Design review of a minibinder against a methylated-DNA--protein-cysteine methyltransferase

An arginine near the start of a helix marks this site on the methylated-DNA--protein-cysteine methyltransferase from Thermotogota, offering both a positive charge and a long aliphatic stem. All structures and outcomes here are computed predictions, untested by experiment.

Target sequence: MDCGFVSTKIGFVSVYVERGAVTRIEFAKKCEGKVSSEILKQLEQYFEGKRKTLDFPVRFSGTEFQKKVWNELRKIPYGKTVSYGELARKLNTSPRAIGQALKANPLPVYFPCHRVVAKGSIGGFSGGLEWKKMLLELERCNL

Starting binder, 69 residues in three helices: GLSEEEYNALMLKYLLQNKPELGEEYWDMADEYEEQYFNSSDPEEREAFDEDFDDRLEDFFEEFEKILQ

A model of the two together, with the target as the first chain:
Amino acid sequence: MDCGFVSTKIGFVSVYVERGAVTRIEFAKKCEGKVSSEILKQLEQYFEGKRKTLDFPVRFSGTEFQKKVWNELRKIPYGKTVSYGELARKLNTSPRAIGQALKANPLPVYFPCHRVVAKGSIGGFSGGLEWKKMLLELERCNL
Amino acid sequence: GLSEEEYNALMLKYLLQNKPELGEEYWDMADEYEEQYFNSSDPEEREAFDEDFDDRLEDFFEEFEKILQ
């Protein structure tokens, strides 16, 4: 398994690649290895506020429901947010099921789960709320 | 076979199309959960809200299935 990392203002983000496709992204971890310069460049540009969309190849698994939720995340525009309830209504499900699917997201940032918030609060984030706050502030400041 | 989430999504879709007053009851329950869960910082409270919602959801769809028969 090949891996790499990028530096951000609050720590490292690691990326894991199999056969040319990204399979996992993790916050607050550093993995020293070899990953294509294009994948690392896109992540670096995103965390520098210079790129709004990640389009490198991905490979991931999940239930049909999880994949449906993760794909809906990519429709939330950069710098915008939706609530768990809004997404639940769109997908005919519950805020609890949405939260569970977001927690299982193997590719945060690529599937922008940080853009889902609760009404009146930031909500949850499996990478930790400081990472969610940083991502939301990064996007807000670079619209 | 369908997962529980996939089954519930299909049942909810059918309910919203055919029984809008029950759909409104569902969304009231879902909105209450979201407000309770995400405005709590206590892990034990969050776990209790999860369990309560799971129980209420199970009861809700069981009652809905009886109506369909």

That arginine, the target's Arg96, was met by binder helices 2 and 3. Helix 2 also reached the target's Tyr84, Ala88, Arg89 and Pro95, while helix 1 touched its Phe65 and Asn92. Below, replaced residues belong to the binder and the residues they touch to the target. Each trial was built on, and compared with, the best design so far, the incumbent.

Trial 1 combined L12V and F38Y. Leu12, in helix 1, touched Asn92 and Thr93. Phe38, in helix 2, lay against Tyr84, Ala118 and Gly123, its backbone hydrogen-bonded to Ser121. The pair outperformed the start in silico and became the incumbent. Tyr38 kept those contacts, Val12 kept only Asn92, and binder Glu34 gained Ala118. These small shifts do not explain the gain.

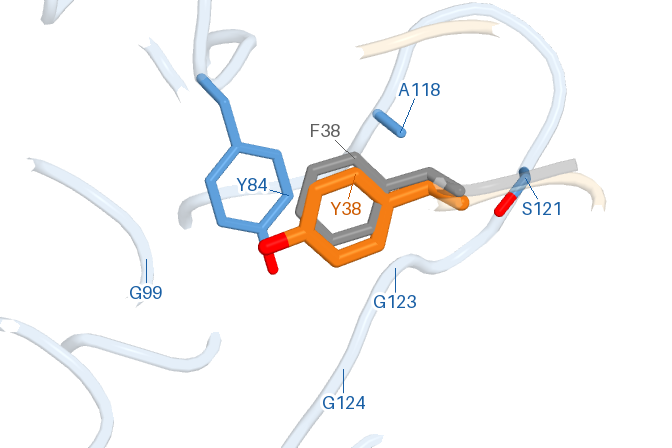
F38Y beside target Tyr84, Ala118, Ser121 and Gly123, with the old side chain gray, the new one orange and target residues blue. The close-ups each come from a single predicted structure, whose polar contacts are dashed; a bond that most other predictions lack is treated as absent in the text.

Trial 2 introduced A9N and V12E at helix 1 positions that both touched Asn92. They were predicted to be strongly deleterious, and the binder could not be placed reliably. Polar groups may be costly where small nonpolar ones had been covered.

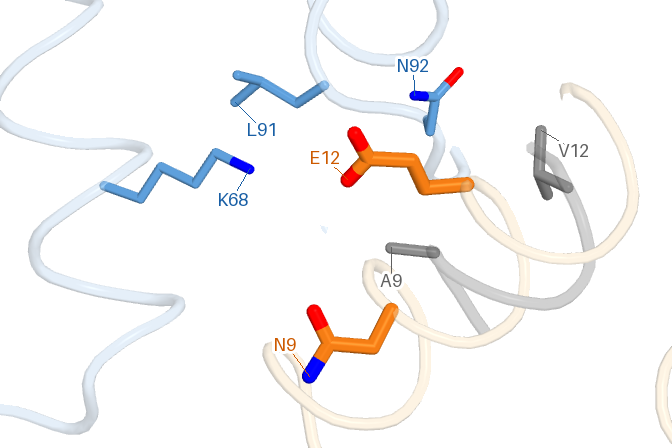
A9N and V12E near target Lys68, Leu91 and Asn92.

Trial 3 made E5V and E58A. Glu5 in helix 1 touched Phe65, while Glu58 in helix 3 had no lasting partner. Predicted to bind more tightly, this design became the incumbent. Val5 now met Arg96, Ala97 and Gln100, binder Glu6 hydrogen-bonded to Thr63, and binder Ala9 and Val12 left Asn92. Helix 1 apparently shifted, perhaps helped by a nonpolar residue 5, though either replacement could be responsible.

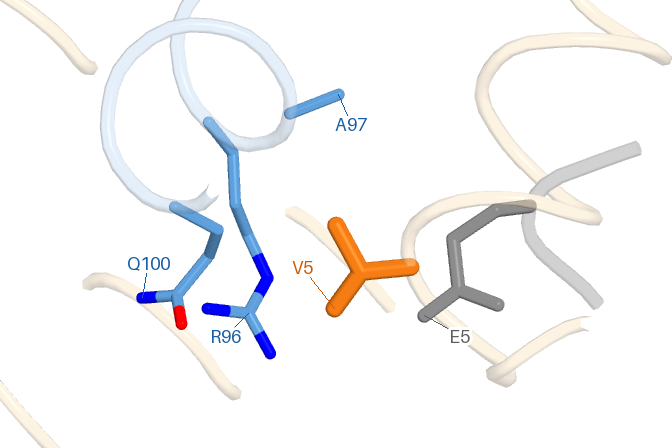
E5V with target Arg96, Ala97 and Gln100.

Trial 4 brought W27A and Y38L to helix 2, where Trp27 covered Ala88 and Arg89 and Tyr38 adjoined Tyr84. The variant underperformed badly in silico, with no dependable binding position. Losing both rings probably removed too much packing surface.

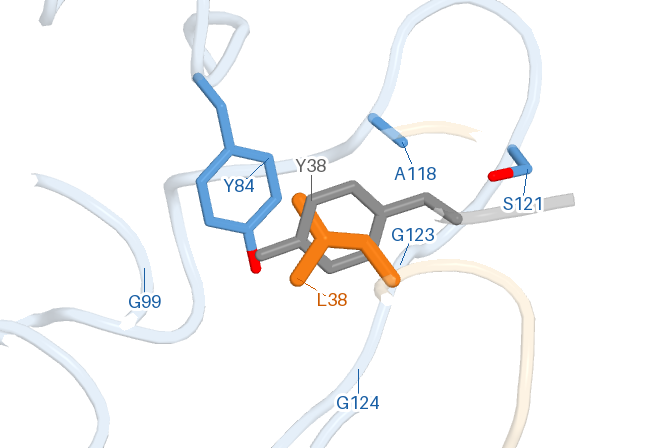
Y38L near target Tyr84, Ala118 and Gly123.

Trial 5 paired L16H with D50I. Leu16 in helix 1 touched Asn92, and Asp50 in helix 3 formed a salt bridge with Arg96. Much weaker binding was predicted. His16 had no persistent contact and Ile50 only grazed Arg96, so the lost charge pair is a plausible cause.

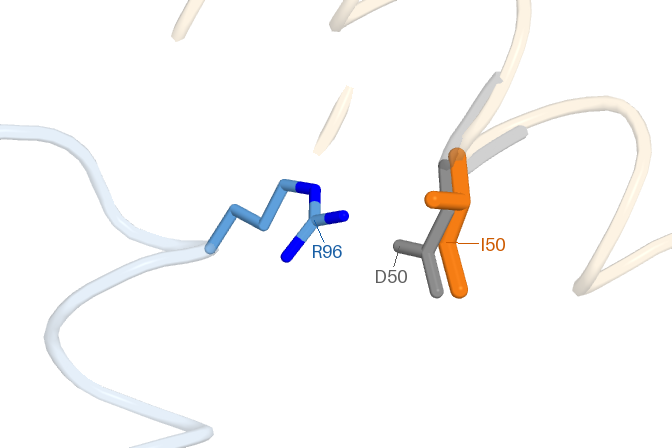
D50I beside target Arg96.

Trial 6 tested Y33N and E34V in helix 2. Tyr33 rested against Pro95 and Arg96, and Glu34 hydrogen-bonded to the backbone of Gly85 and Lys119. The predicted effect was severely deleterious, leaving the complex uncertain. Asparagine offers less packing surface, and a valine side chain cannot accept hydrogen bonds.

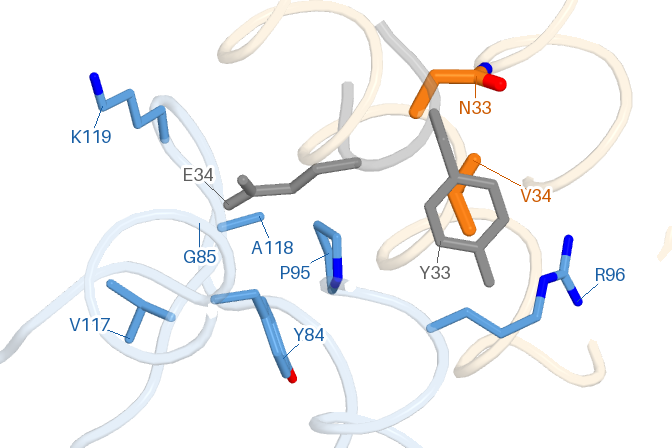
Y33N and E34V near target Gly85, Pro95, Arg96 and Lys119.

In trial 7, E6Q and D54Y replaced a helix 1 hydrogen bond partner of Thr63 and a helix 3 salt bridge partner of Arg96. The design greatly underperformed in silico and had no trustworthy placement. Since glutamine can still form hydrogen bonds, losing the charge at 54 seems the likelier cause.

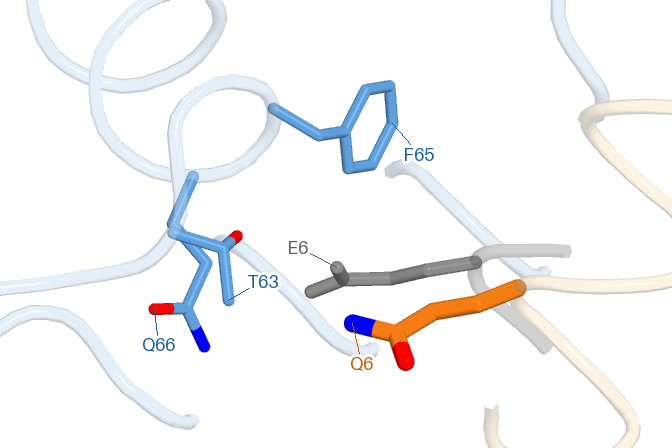
E6Q near target Thr63, Phe65 and Gln66.

Trial 8 made A9F and Y37I. Ala9 now touched Phe65, and Tyr37 in helix 2 hydrogen-bonded to Lys103. Predicted binding was far weaker, with the orientation unresolved. A rigid ring may fit poorly at 9, and isoleucine lacks tyrosine's hydroxyl.

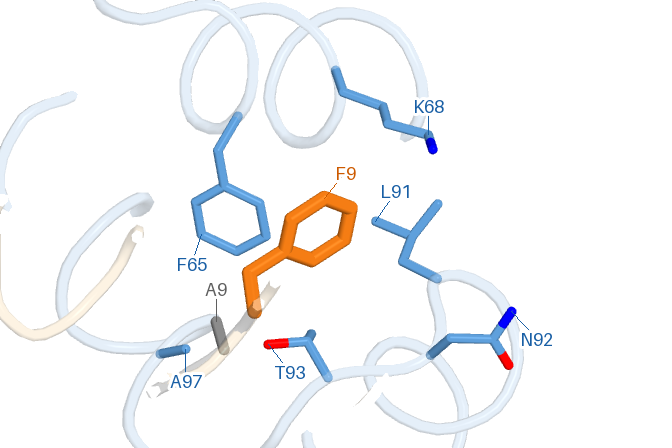
A9F among target Phe65, Lys68 and Leu91.

Trial 9 combined Y26K and W27Y in helix 2. Tyr26 hydrogen-bonded to the Thr93 backbone, and Trp27 lay over Ala88 and Arg89. The pair was predicted to be highly deleterious, and no reliable complex emerged. Lysine may suit this arginine-bearing surface poorly, while tyrosine covers less than tryptophan.

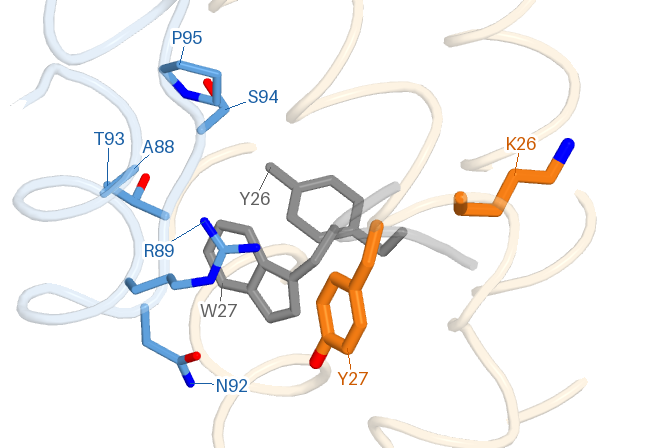
Y26K and W27Y near target Ala88, Arg89 and Thr93.

Trial 10 introduced L16Y, next to Asn92, and E34W, at the glutamate bonded to the Gly85 and Lys119 backbone. It underperformed heavily in silico, with the binder's position in doubt. Like valine, tryptophan cannot reproduce the carboxylate's hydrogen bonds, which may explain both results.

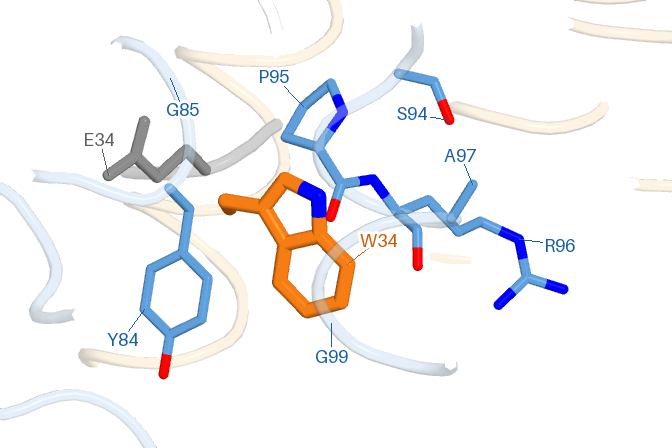
E34W near target Tyr84, Gly85 and Pro95.

Trial 11 applied A30Y and Y37Q to helix 2, where Ala30 sat against Pro95 and Tyr37 reached Lys103. The variant was predicted to bind much more weakly and lacked a credible placement. Tyrosine probably crowds the proline, although the shorter residue 37 may also matter.

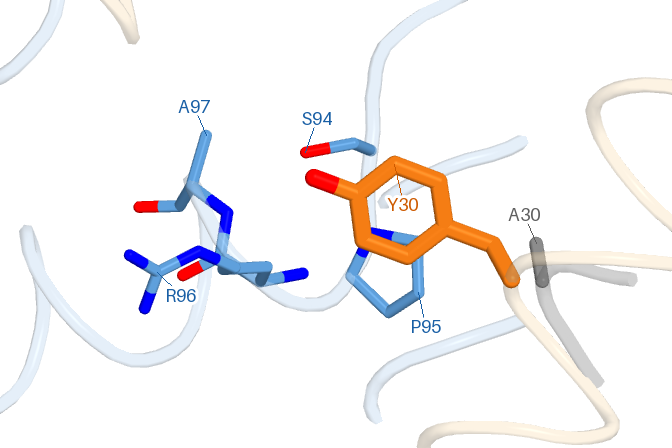
A30Y beside target Ser94, Pro95 and Arg96.

Trial 12 made A9M, at the contact with Phe65, and G23A, at a helix 2 position with no regular target contact. The pair was predicted to be beneficial and was carried forward. Met9 reached both Phe65 and Lys68. Binder Val5 moved from Arg96 and Ala97 to Phe65, Val12 regained Asn92, Trp27 added Thr93, and Glu6 lost its bond to Thr63. Flexible methionine may fill space that alanine left, while Ala23 may stabilize its helix.

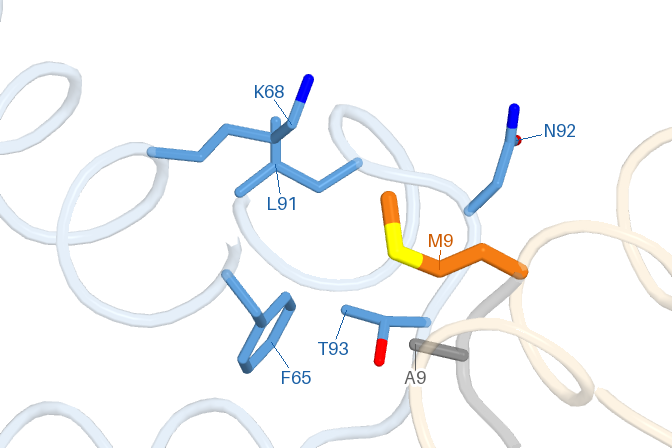
A9M with target Phe65, Lys68 and Leu91.

Trial 13 tested V5D, against Phe65, and F64Y, in helix 3 with no sustained target contact. This design underperformed the incumbent in silico. Asp5 still touched Phe65, but binder Trp27 lost Thr93. As with the original glutamate, an acid may suit that aromatic neighbor less well than valine.

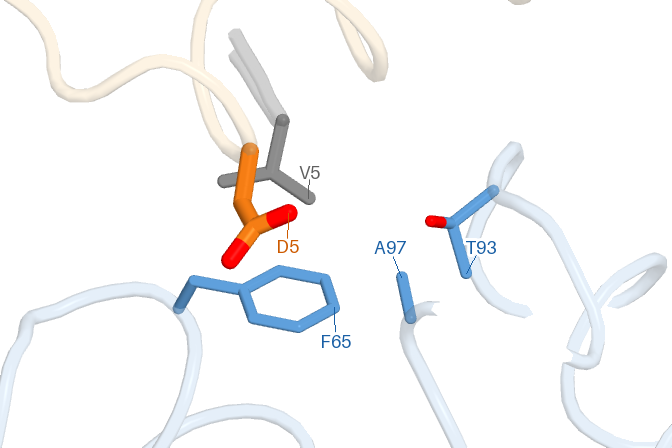
V5D near target Phe65, Thr93 and Ala97.

Trial 14 paired N8D with Y26W. Asn8 in helix 1 brushed Asn92 and Ser94, and Tyr26 bonded to the Thr93 backbone. The prediction was for far weaker binding. Asp8 gained a hydrogen bond to Ser94 and a salt bridge to Arg96, but Trp26 lay against Ser94 without the backbone bond. Binder Met9, Tyr33 and Asp50 lost packing with Lys68, Pro95 and Arg96, respectively, suggesting that the new contacts displaced better ones.

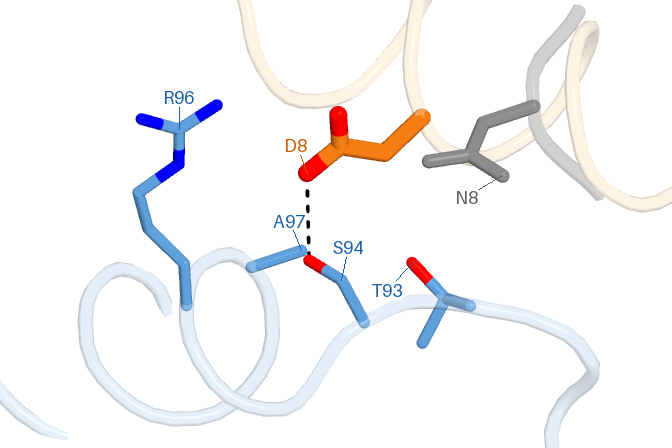
N8D with target Thr93, Ser94 and Arg96.

Trial 15 made L16F and F53Y. Leu16 only skimmed Asn92, while Phe53 in helix 3 lay against Ser94 and Arg96. The replacements were predicted to be strongly deleterious. Phe16 made no consistent contact and Tyr53 kept the same partners, so the contacts leave the drop unexplained.

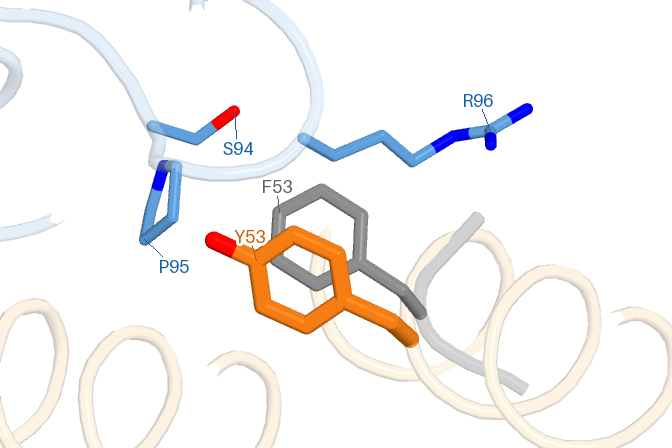
F53Y beside target Ser94, Pro95 and Arg96.

Trial 16 combined M9L, at Phe65 and Lys68, with W27E, at Ala88, Arg89 and Thr93. It underperformed by a wide margin in silico, without a dependable complex. Any attraction to Arg89 apparently could not replace the indole's surface, and branched leucine may fit less well than methionine.

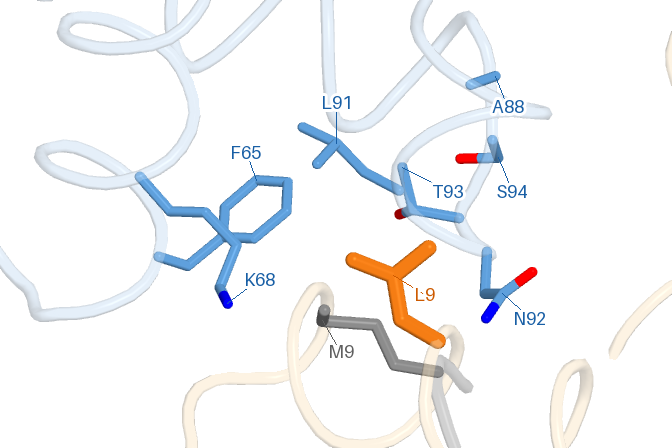
M9L near target Phe65, Lys68 and Leu91.

Trial 17 introduced Y38I and F53Q, replacing the rings against Tyr84 and Arg96, respectively. Binding was predicted to be much weaker, and the placement was unreliable. Isoleucine, like leucine before it, may lack the flat face that suits position 38, though the lost ring at 53 could also contribute.

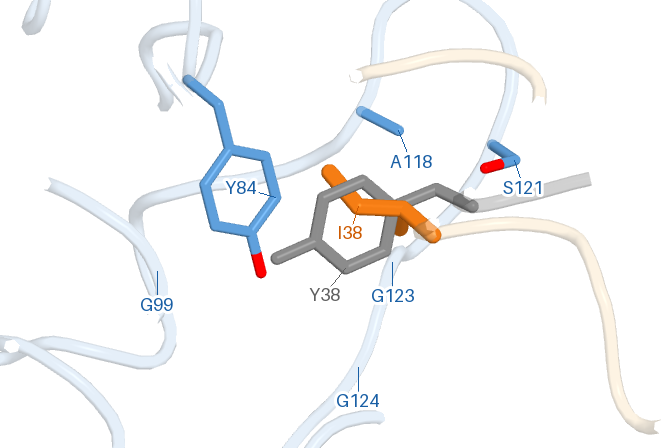
Y38I near target Tyr84, Ala118 and Gly123.

The best design was that of trial 12, carrying E5V, A9M, L12V, G23A, F38Y and E58A. It far outperformed the start in silico, and its interface was predicted with confidence.

Final sequence: GLSEVEYNMLMVKYLLQNKPELAEEYWDMADEYEEQYYNSSDPEEREAFDEDFDDRLADFFEEFEKILQ

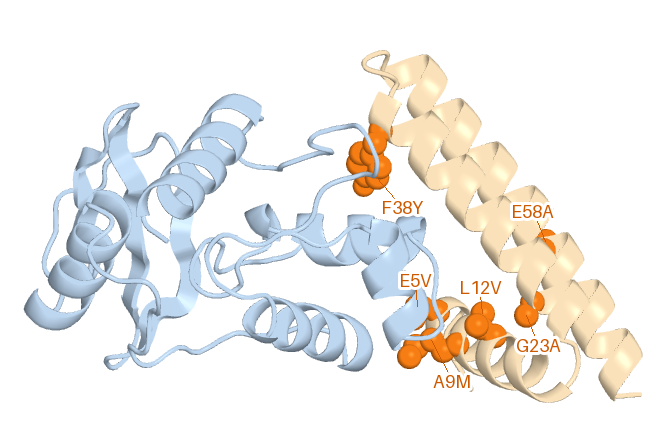
The final complex, with the target pale blue, the binder pale orange and side chains that differ from the start as orange spheres.

Because replacements came in pairs, preferences at single positions remain inferences. The predictions favor surrounding target Arg96 with binder acids at 50 and 54 and aromatic rings at 33 and 53. Along binder helix 2, they favor Tyr26 and Glu34 for hydrogen bonds to the target backbone, a broad Trp27 over target Ala88 and Arg89, a small Ala30 against target Pro95, Tyr37, and an aromatic residue 38 beside target Tyr84. Binder Asp31 paired with target Arg89 but was never varied. On helix 1, they favor nonpolar Val5 and Met9 at target Phe65, and Val12 at target Asn92.

The predictions argue against removing the interface rings or the acids at 34, 50 and 54, adding bulk at 30, placing rings at 16, or putting acids at 5 and 12. Even a new salt bridge to target Arg96 was not favored when established contacts were lost with it.